# A helical minibinder against methionine sulfoxide reductase

The starting design is a 93-residue minibinder that lays two helices across the strands and neighbouring loops of its target, peptide methionine sulfoxide reductase from Agrococcus jejuensis.

Target sequence: MHHDDLDALVDRVPLGWSRHDVDGRAWGLTRVDHAEGRSSTIEGEELGGTGRMSANVWRTASGTHLKPCEMPAEQVLAVLRALPTTD

Starting design: SDEDLVEFVLEQIETIEELLREAKSGDPSRHRRLLRQIKKQAKNLLDFIDEVIEEIERENDPDDEEVTKEKIKRLREFKKLLKQYIRKIEAAL

Co-folded model of the target and the binder:
């Protein structure tokens, strides 16, 4: 996973904890950035349900990389894509 | 460059060390969840290091073989360190 589309998806998640509607379900997402934004950790959970997502996002000279945490990348991407776009 | 990737890996190791310190100082009821999260990050970094080593080996220039060997050696040392952190986390879980 790389380049422009992933940056836009990650940008939809504010730093810290935030509450979102994901396909009609309430989710809590937590984003923490490290290394001046070159590394992000995004954790998400469905409030009152069992949905989860977890990934590291790494920005290197070769591009942006999504590293899902013990789950398929599509599980993470489905949640991010459901968030409202920014700008 | 290969050196930028080695520096990035080191930076991520330092991030993991910081997270481990924060897990120890945080809410005891969430300690295990934080350790599981850190373990996942460390495992992702192990996989990334393997990818970096593989790329360096594919692009190996015979004229720079000793420099290439040193980069791979450093990356393997980083893997050993990460495996030690993972074992410590597993023992704490």
């Amino acid at each position: 996973m790389h380049h422009d589309d992933l940056d836009a998806l990650v940008d939809r998640v504010p730093l810290g904890w935030s509450r979102h509607d994901v396909d009609g379900r309430a989710w809590g997402l937590t984003r923490v950035d490290h290394a001046e934004g070159r590394s992000s950790t995004i954790e998400g959970e469905e409030l009152g349900g069992t949905g989860r997502m977890s990934a590291n996002v790494w920005r290197t000279a070769s591009g942006t990389h999504l590293k899902p945490c013990e789950m398929p990348a599509e599980q993470v991407l489905a949640v991010l894509r459901a968030l409202p776009t920014t700008d | 460059s290969d050196e930028d990737l080695v520096e990035f890996v080191l930076e991520q190791i330092e991030t993991i060390e910081e997270l481990l310190r924060e897990a120890k100082s945080g809410d005891p009821s969430r300690h295990r969840r934080l350790l599981r999260q850190i373990k996942k990050q460390a495992k992702n970094l192990l996989d990334f290091i393997d990818e970096v080593i593989e790329e360096i080996e594919r692009e190996n220039d015979p004229d720079d073989e000793e420099v290439t060997k040193e980069k791979i050696k450093r990356l393997r040392e980083f893997k050993k360190l990460l495996k030690q952190y993972i074992r410590k986390i597993e023992a704490a879980l």

Helix 1 runs past the target's His34, Arg38, Ser39 and Thr60, and helix 2 past its Asn56, Lys67, Cys69 and Glu70. Both helices meet target Trp58.

Nothing here is measured: every structure and outcome comes from a computational prediction. Each variant changes binder residues in the reference, the best design so far, and is compared with it.

## Around the target's tryptophan

Gln12 on helix 1 hydrogen-bonds to target Ser39. Consider Gln12 to Thr, which is predicted to worsen binding. The variant cannot be placed reliably on the target. Threonine is shorter, so it may give up the bond without, in these surroundings, gaining enough in return.

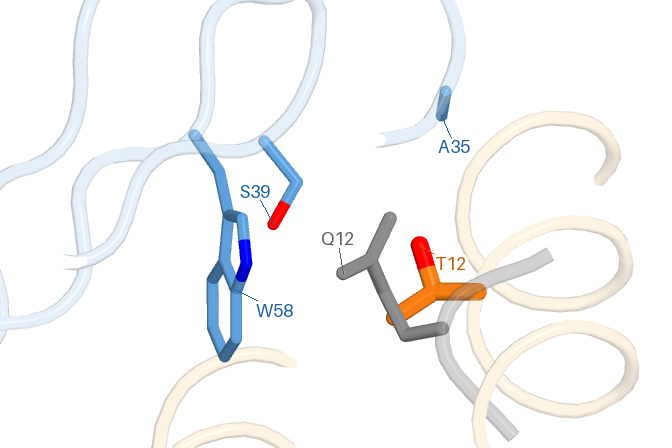
Gln12 to Thr beside target Ala35, Ser39 and Trp58, with the old side chain gray, the new one orange and target residues blue. The close-ups each come from a single predicted structure, whose polar contacts are dashed; the text counts only contacts that most of the models share.

Leu45 on helix 2 rests against target Trp58. Predicted binding after Leu45 to Ile is far worse than that of the reference, and no dependable bound structure emerges. The two side chains are isomers, which suggests that shape matters: isoleucine branches closer to the backbone and suits a helix less well.

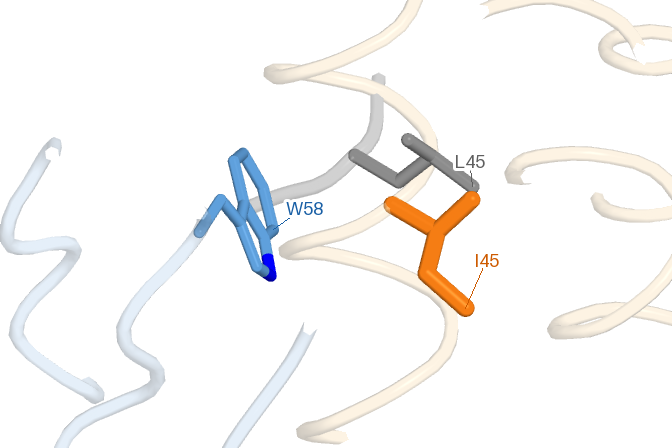
Leu45 to Ile beside target Trp58.

## The Cys69 loop and the neighbouring strands

Lys40 on helix 2 lies against the target's loop residues Cys69 and Glu70. Provided Lys40 changes to Asn, the binder's hold is expected to tighten, and this variant becomes the reference. Asn40 touches only Cys69. A compact, neutral side chain may fit beside the loop more easily, though the contacts alone do not explain the gain.

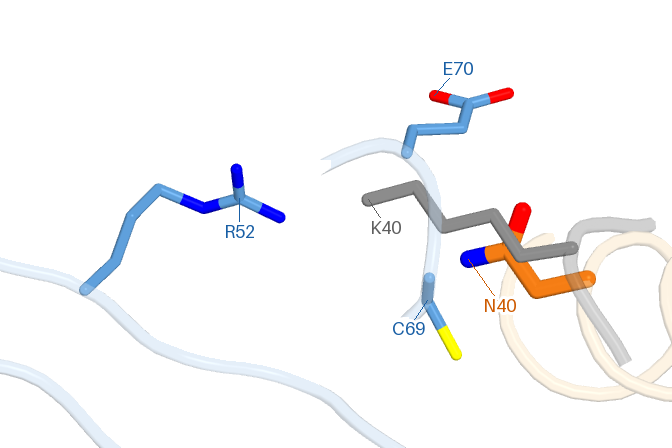
Lys40 to Asn with target Arg52, Cys69 and Glu70.

Asp4 grazes target Ala61, Leu19 leans on target His34, and Leu45 meets target Trp58. Consider Asp4 to His, Leu19 to Gln and Leu45 to Trp, which together worsen predicted binding greatly. The binder finds no clear position. A second bulky ring may crowd Trp58, but the other changes could contribute.

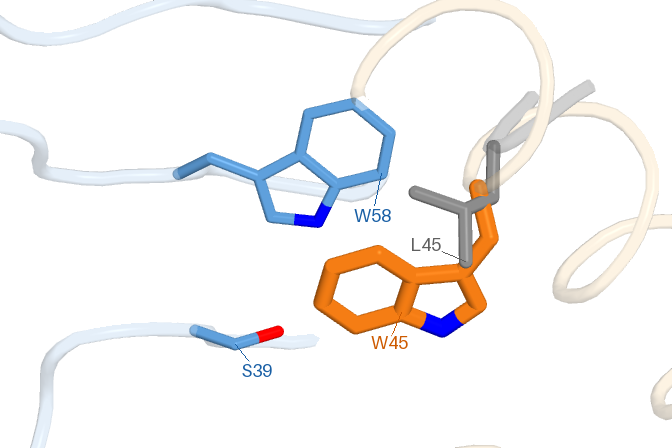
Leu45 to Trp with target Ser39 and Trp58.

The next variant combines Asp4 to Gln, near target Ala61, with Glu11 to Asp and Asn44 to Tyr. Glu11 touches target Ala35 and forms a salt bridge with target Arg38. Asn44 sits against the target's Trp58 and Lys67, hydrogen-bonding to its Asn56 and the Lys67 backbone. Computed binding is far worse than that of the reference, with no trustworthy placement. Tyrosine probably cannot reproduce the small amide's bonds, and aspartate may fall short of the arginine.

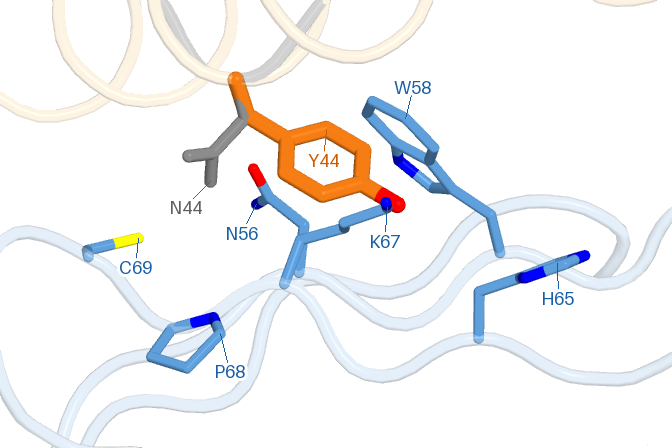
Asn44 to Tyr, laid onto the reference pose, with target Asn56, Trp58 and Lys67.

Binder Lys43 forms a salt bridge with target Glu70. With Lys43 to Asn, the hold is predicted to loosen. Asn43 makes no lasting contact, although binder Phe8 now reaches target Arg38 and binder Asn40 reaches Glu70. The charge pair seems worth more than these additions.

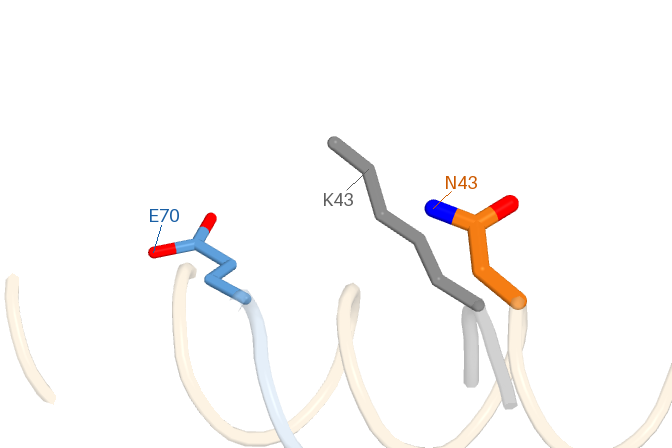
Lys43 to Asn beside target Glu70.

## Helix 1 and its neighbours on helix 2

Phe8 covers target Trp58 and Thr60, Leu19 meets target His34, and Leu45 also touches Trp58. Consider Phe8 to Tyr, Leu19 to Ile and Leu45 to Met, which are expected to worsen binding sharply. The bound arrangement becomes uncertain. Each change looks conservative, and this variant cannot tell us which does the harm.

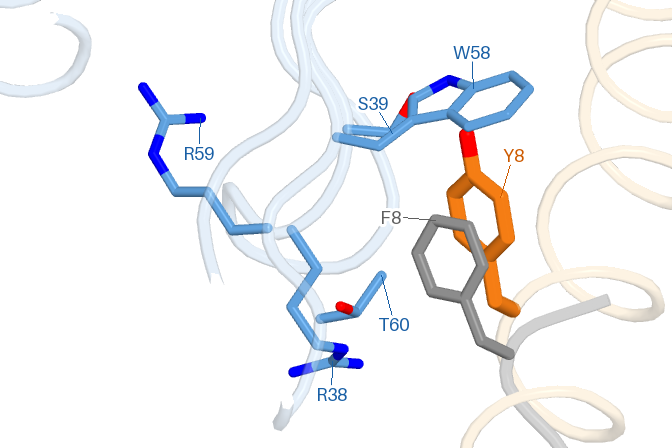
Phe8 to Tyr, laid onto the reference pose, with target Arg38, Trp58 and Thr60.

Asp4, Leu19 and Asn40 lie by the target's Ala61, His34 and Cys69, respectively. Modelled binding after Asp4 to Asn, Leu19 to Trp and Asn40 to Asp falls far below that of the reference, leaving no reliable contacts to read. Repulsion between Asp40 and target Glu70 is one plausible cause, and the tryptophan's bulk is another.

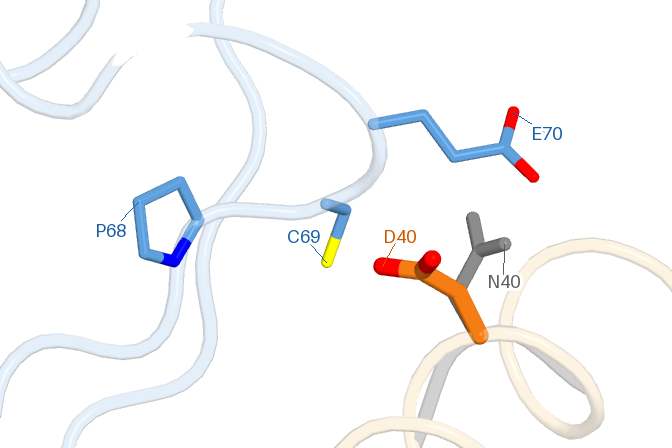
Asn40 to Asp, laid onto the reference pose, with target Pro68, Cys69 and Glu70.

Now take Asp4 to Leu, Asn40 to His and Leu45 to Met, at positions facing target Ala61, Cys69 and Trp58. Provided all three are present, the predicted hold loosens. Yet Leu4 settles against Ala61, His40 touches target Cys69 and Glu70, Met45 stays on Trp58, and binder Phe8 gains target Arg38. These contacts do not explain the decline: touching more of the target need not mean fitting it better.

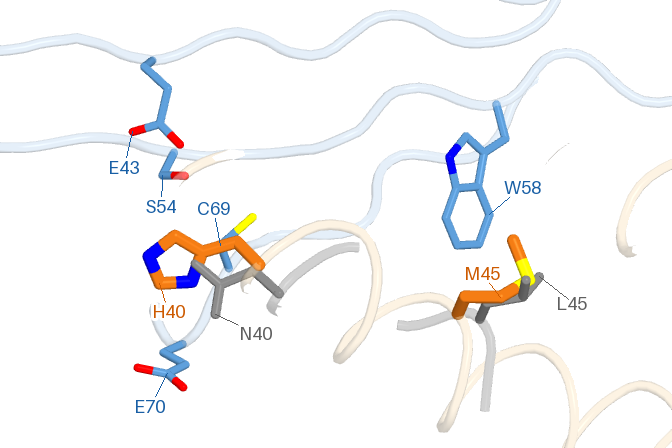
Asn40 to His and Leu45 to Met with target Trp58, Cys69 and Glu70.

Return to Phe8, lying on target Trp58 and Thr60. Consider Phe8 to Tyr alone, which greatly worsens predicted binding and leaves the binder without a definite position. The only addition is a hydroxyl, which probably lacks room or a hydrogen-bond partner. This change could by itself account for the earlier loss in the variant that contains it.

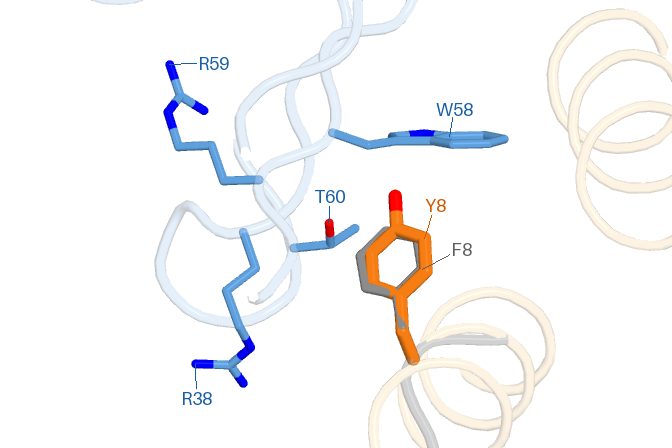
Phe8 to Tyr, laid onto the reference pose, near target Arg38, Trp58, Arg59 and Thr60.

Glu11 and Glu51 form salt bridges with target Arg38 and Lys67, respectively, while Gln41 touches target Asn56. Predicted binding after Glu11 to Tyr, Gln41 to Leu and Glu51 to Tyr is much worse than that of the reference. No convincing complex appears. Removing a charge pair from each helix is a likely cause, though the three effects cannot be separated.

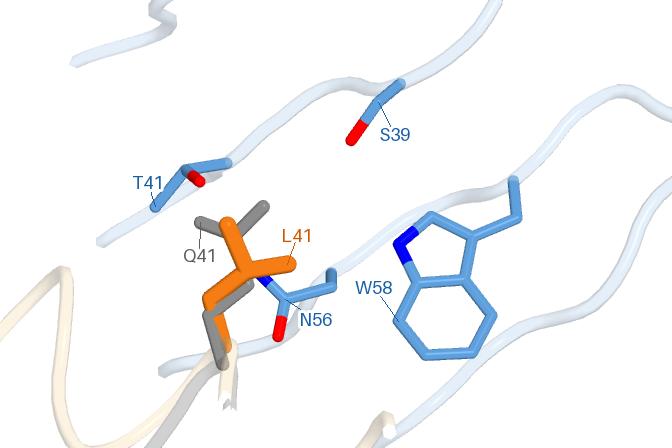
Gln41 to Leu with target Ser39, Thr41, Asn56 and Trp58.

Phe8 contacts target Trp58 and Thr60, Gln12 bonds to target Ser39, and His31 on helix 2 has no regular partner on the target. Provided Phe8 to Leu, Gln12 to Thr and His31 to Arg are present, the hold is expected to tighten greatly. This variant, which keeps Asn40, becomes the reference.

Leu8 nestles against target Arg38 and Trp58, Thr12 both touches and hydrogen-bonds to Trp58, and Arg31 has no steady contact. Binder Leu5, Asn40 and Asn44 gain the target's Thr60, Glu70 and Pro68 backbone, respectively, while binder Leu19 leaves target His34. Recall that Thr12 alone is unfavorable. Perhaps the smaller Leu8 lets it approach the tryptophan, but the credit belongs to the combination.

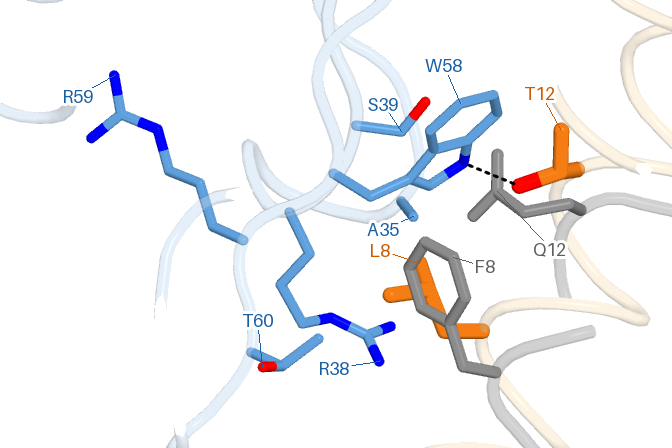
Phe8 to Leu and Gln12 to Thr with target Arg38, Ser39, Trp58 and Thr60.

## Helix 2 along the target's Trp58, His65 and Lys67

Gln41 touches target Asn56, Asp47 touches target Lys67, and Phe48 spans target Trp58, Thr60 and His65. Consider Gln41 to Ser, Asp47 to Glu and Phe48 to Tyr, which are computed to worsen binding severely. The placement is too uncertain to show which change is responsible.

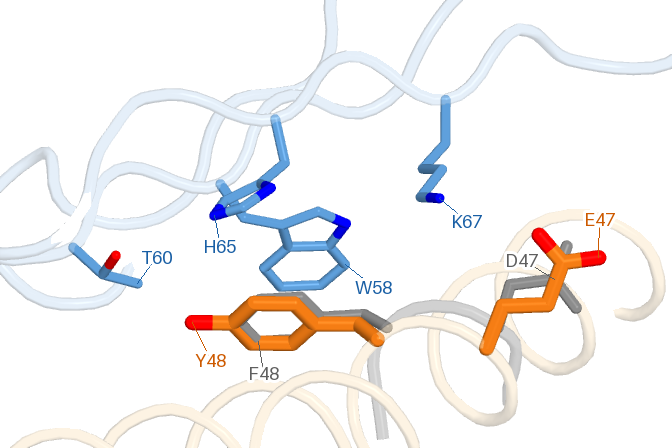
Phe48 to Tyr and Asp47 to Glu with target Trp58, Thr60, His65 and Lys67.

Leu45 still rests on target Trp58. Expected binding after Leu45 to Pro is far worse than that of the reference, with no settled bound structure. Proline lacks both leucine's reach and the backbone NH that a helix uses, so it probably damages the contact and the helix together.

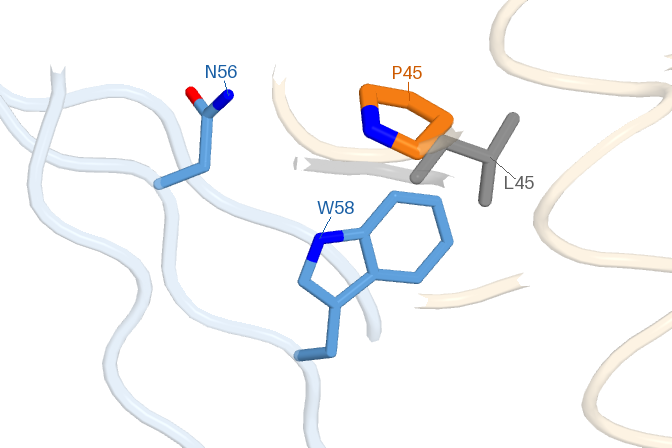
Leu45 to Pro beside target Asn56 and Trp58.

Next comes Phe48 to Tyr alone, on the ring that spans target Trp58, Thr60 and His65. With this change, the modelled hold loosens greatly. Tyr48 keeps Trp58 and His65 but loses Thr60. Binder Asp47 also stops pressing against target Lys67, as does binder Glu51 against His65. Making room for the hydroxyl appears to disturb this whole stretch.

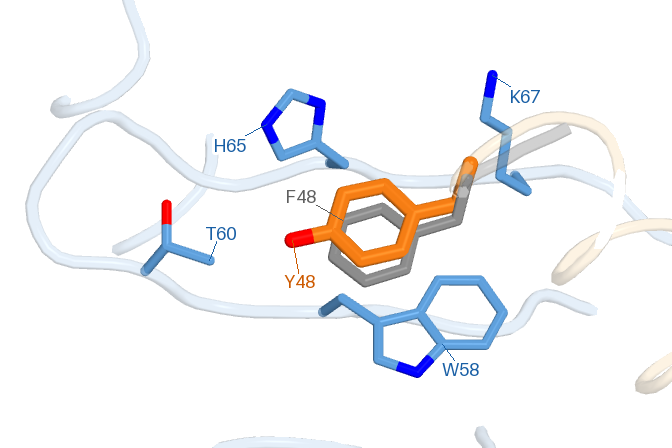
Phe48 to Tyr with target Trp58, Thr60, His65 and Lys67.

Leu8 meets target Arg38 and Trp58, Asp47 leans on target Lys67, and Glu51 pairs with that lysine while hydrogen-bonding to target His65. Consider Leu8 to Ala, Asp47 to Ala and Glu51 to Gln, which make predicted binding far worse. The binder cannot be positioned with confidence. A gap beside Trp58 and the loss of negative charge near Lys67 may both contribute.

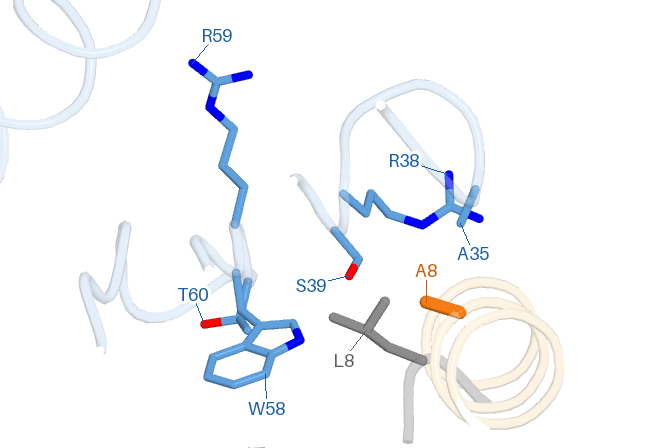
Leu8 to Ala with target Arg38, Trp58 and Thr60.

Asp4 now brushes target Arg38, Asp47 and Glu51 flank target Lys67, and Glu51 also meets target His65. Predicted binding after Asp4 to Leu, Asp47 to Ser and Glu51 to Asp is on par with that of the reference, so these changes are not kept. Leu4 remains marginal, Ser47 touches and hydrogen-bonds to Lys67, and Asp51 retains the glutamate's interactions. This patch seems tolerant as long as its partners stay engaged.

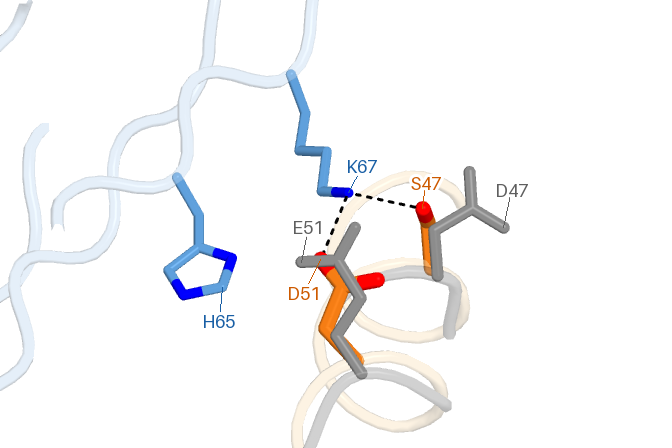
Glu51 to Asp and Asp47 to Ser with target His65 and Lys67.

## The centre of the interface and its flanks

Thr12, Asn44 and Leu45 all touch target Trp58. Thr12 also hydrogen-bonds to it, and Asn44 to the target's Asn56 and the backbone of its Lys67 and Pro68. Provided Thr12 to Ser, Asn44 to Ser and Leu45 to Gly are present, the hold is expected to loosen drastically. No credible complex results. Shrinking all three probably uncovers the tryptophan, and glycine may also destabilize the helix.

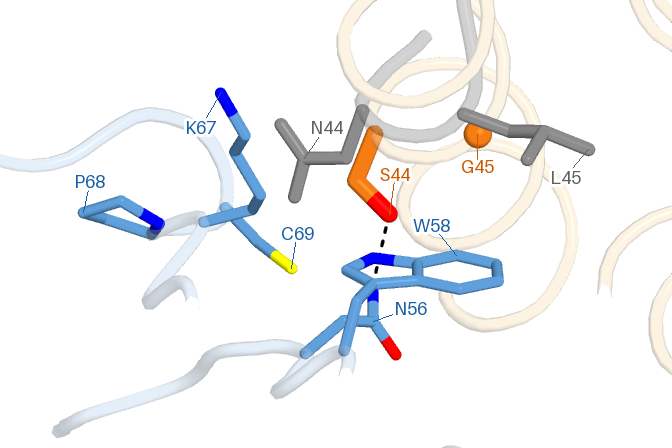
Asn44 to Ser and Leu45 to Gly with target Asn56, Trp58, Lys67 and Pro68.

Thr12 bonds to target Trp58, Thr15 rests on target His34, and Asn40 meets target Cys69 and Glu70. Consider Thr12 to Glu, Thr15 to Asp and Asn40 to His, which greatly worsen computed binding. Glu12 hydrogen-bonds to target Ser39 and Trp58, and His40 to Glu70. However, His40 leaves Cys69, Asp15 only skims His34, and binder Gln41 parts from target Asn56. The new bonds may not repay the lost packing and the cost of drawing charges out of water.

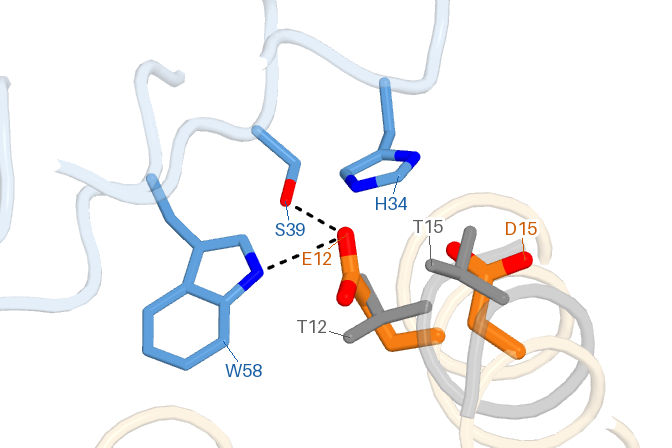
Thr12 to Glu and Thr15 to Asp with target His34, Ser39 and Trp58.

## The interface as a whole

The best design carries Lys40 to Asn, Phe8 to Leu, Gln12 to Thr and His31 to Arg. It is predicted to bind far better than the start, and its interface is modelled with confidence.

Final design: SDEDLVELVLETIETIEELLREAKSGDPSRRRRLLRQIKNQAKNLLDFIDEVIEEIERENDPDDEEVTKEKIKRLREFKKLLKQYIRKIEAAL

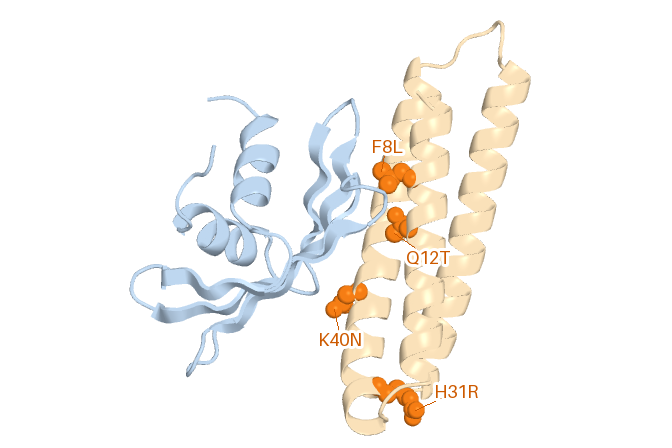
The final complex, with the target pale blue, the binder pale orange and side chains that differ from the start as orange spheres.

The predictions favor a close fit around target Trp58, supplied by binder positions 8, 12, 44, 45 and 48. They prefer leucine at 8 together with threonine at 12, leucine at 45 and phenylalanine at 48. At 44, asparagine offers a small amide that bonds to target Asn56 and the nearby backbone, although its replacements are only tried alongside other changes.

Around this centre, the predictions favor polar partners: a compact, neutral Asn40 by the target's Cys69 loop, lysine at 43 near target Glu70, and probably acids at 11 and 51 for target Arg38 and Lys67. Binder Leu5, Thr15 and Gln41 add packing, while positions 4 and 47 appear more forgiving.

The clearest things to avoid are tyrosine at 8 or 48 and isoleucine or proline at 45, each a large predicted loss by itself. Combinations that shrink the central side chains, remove the salt bridges or put acids at 12, 15 or 40 also fare badly. On this surface, the predictions appear to reward matching shape more than additional contacts.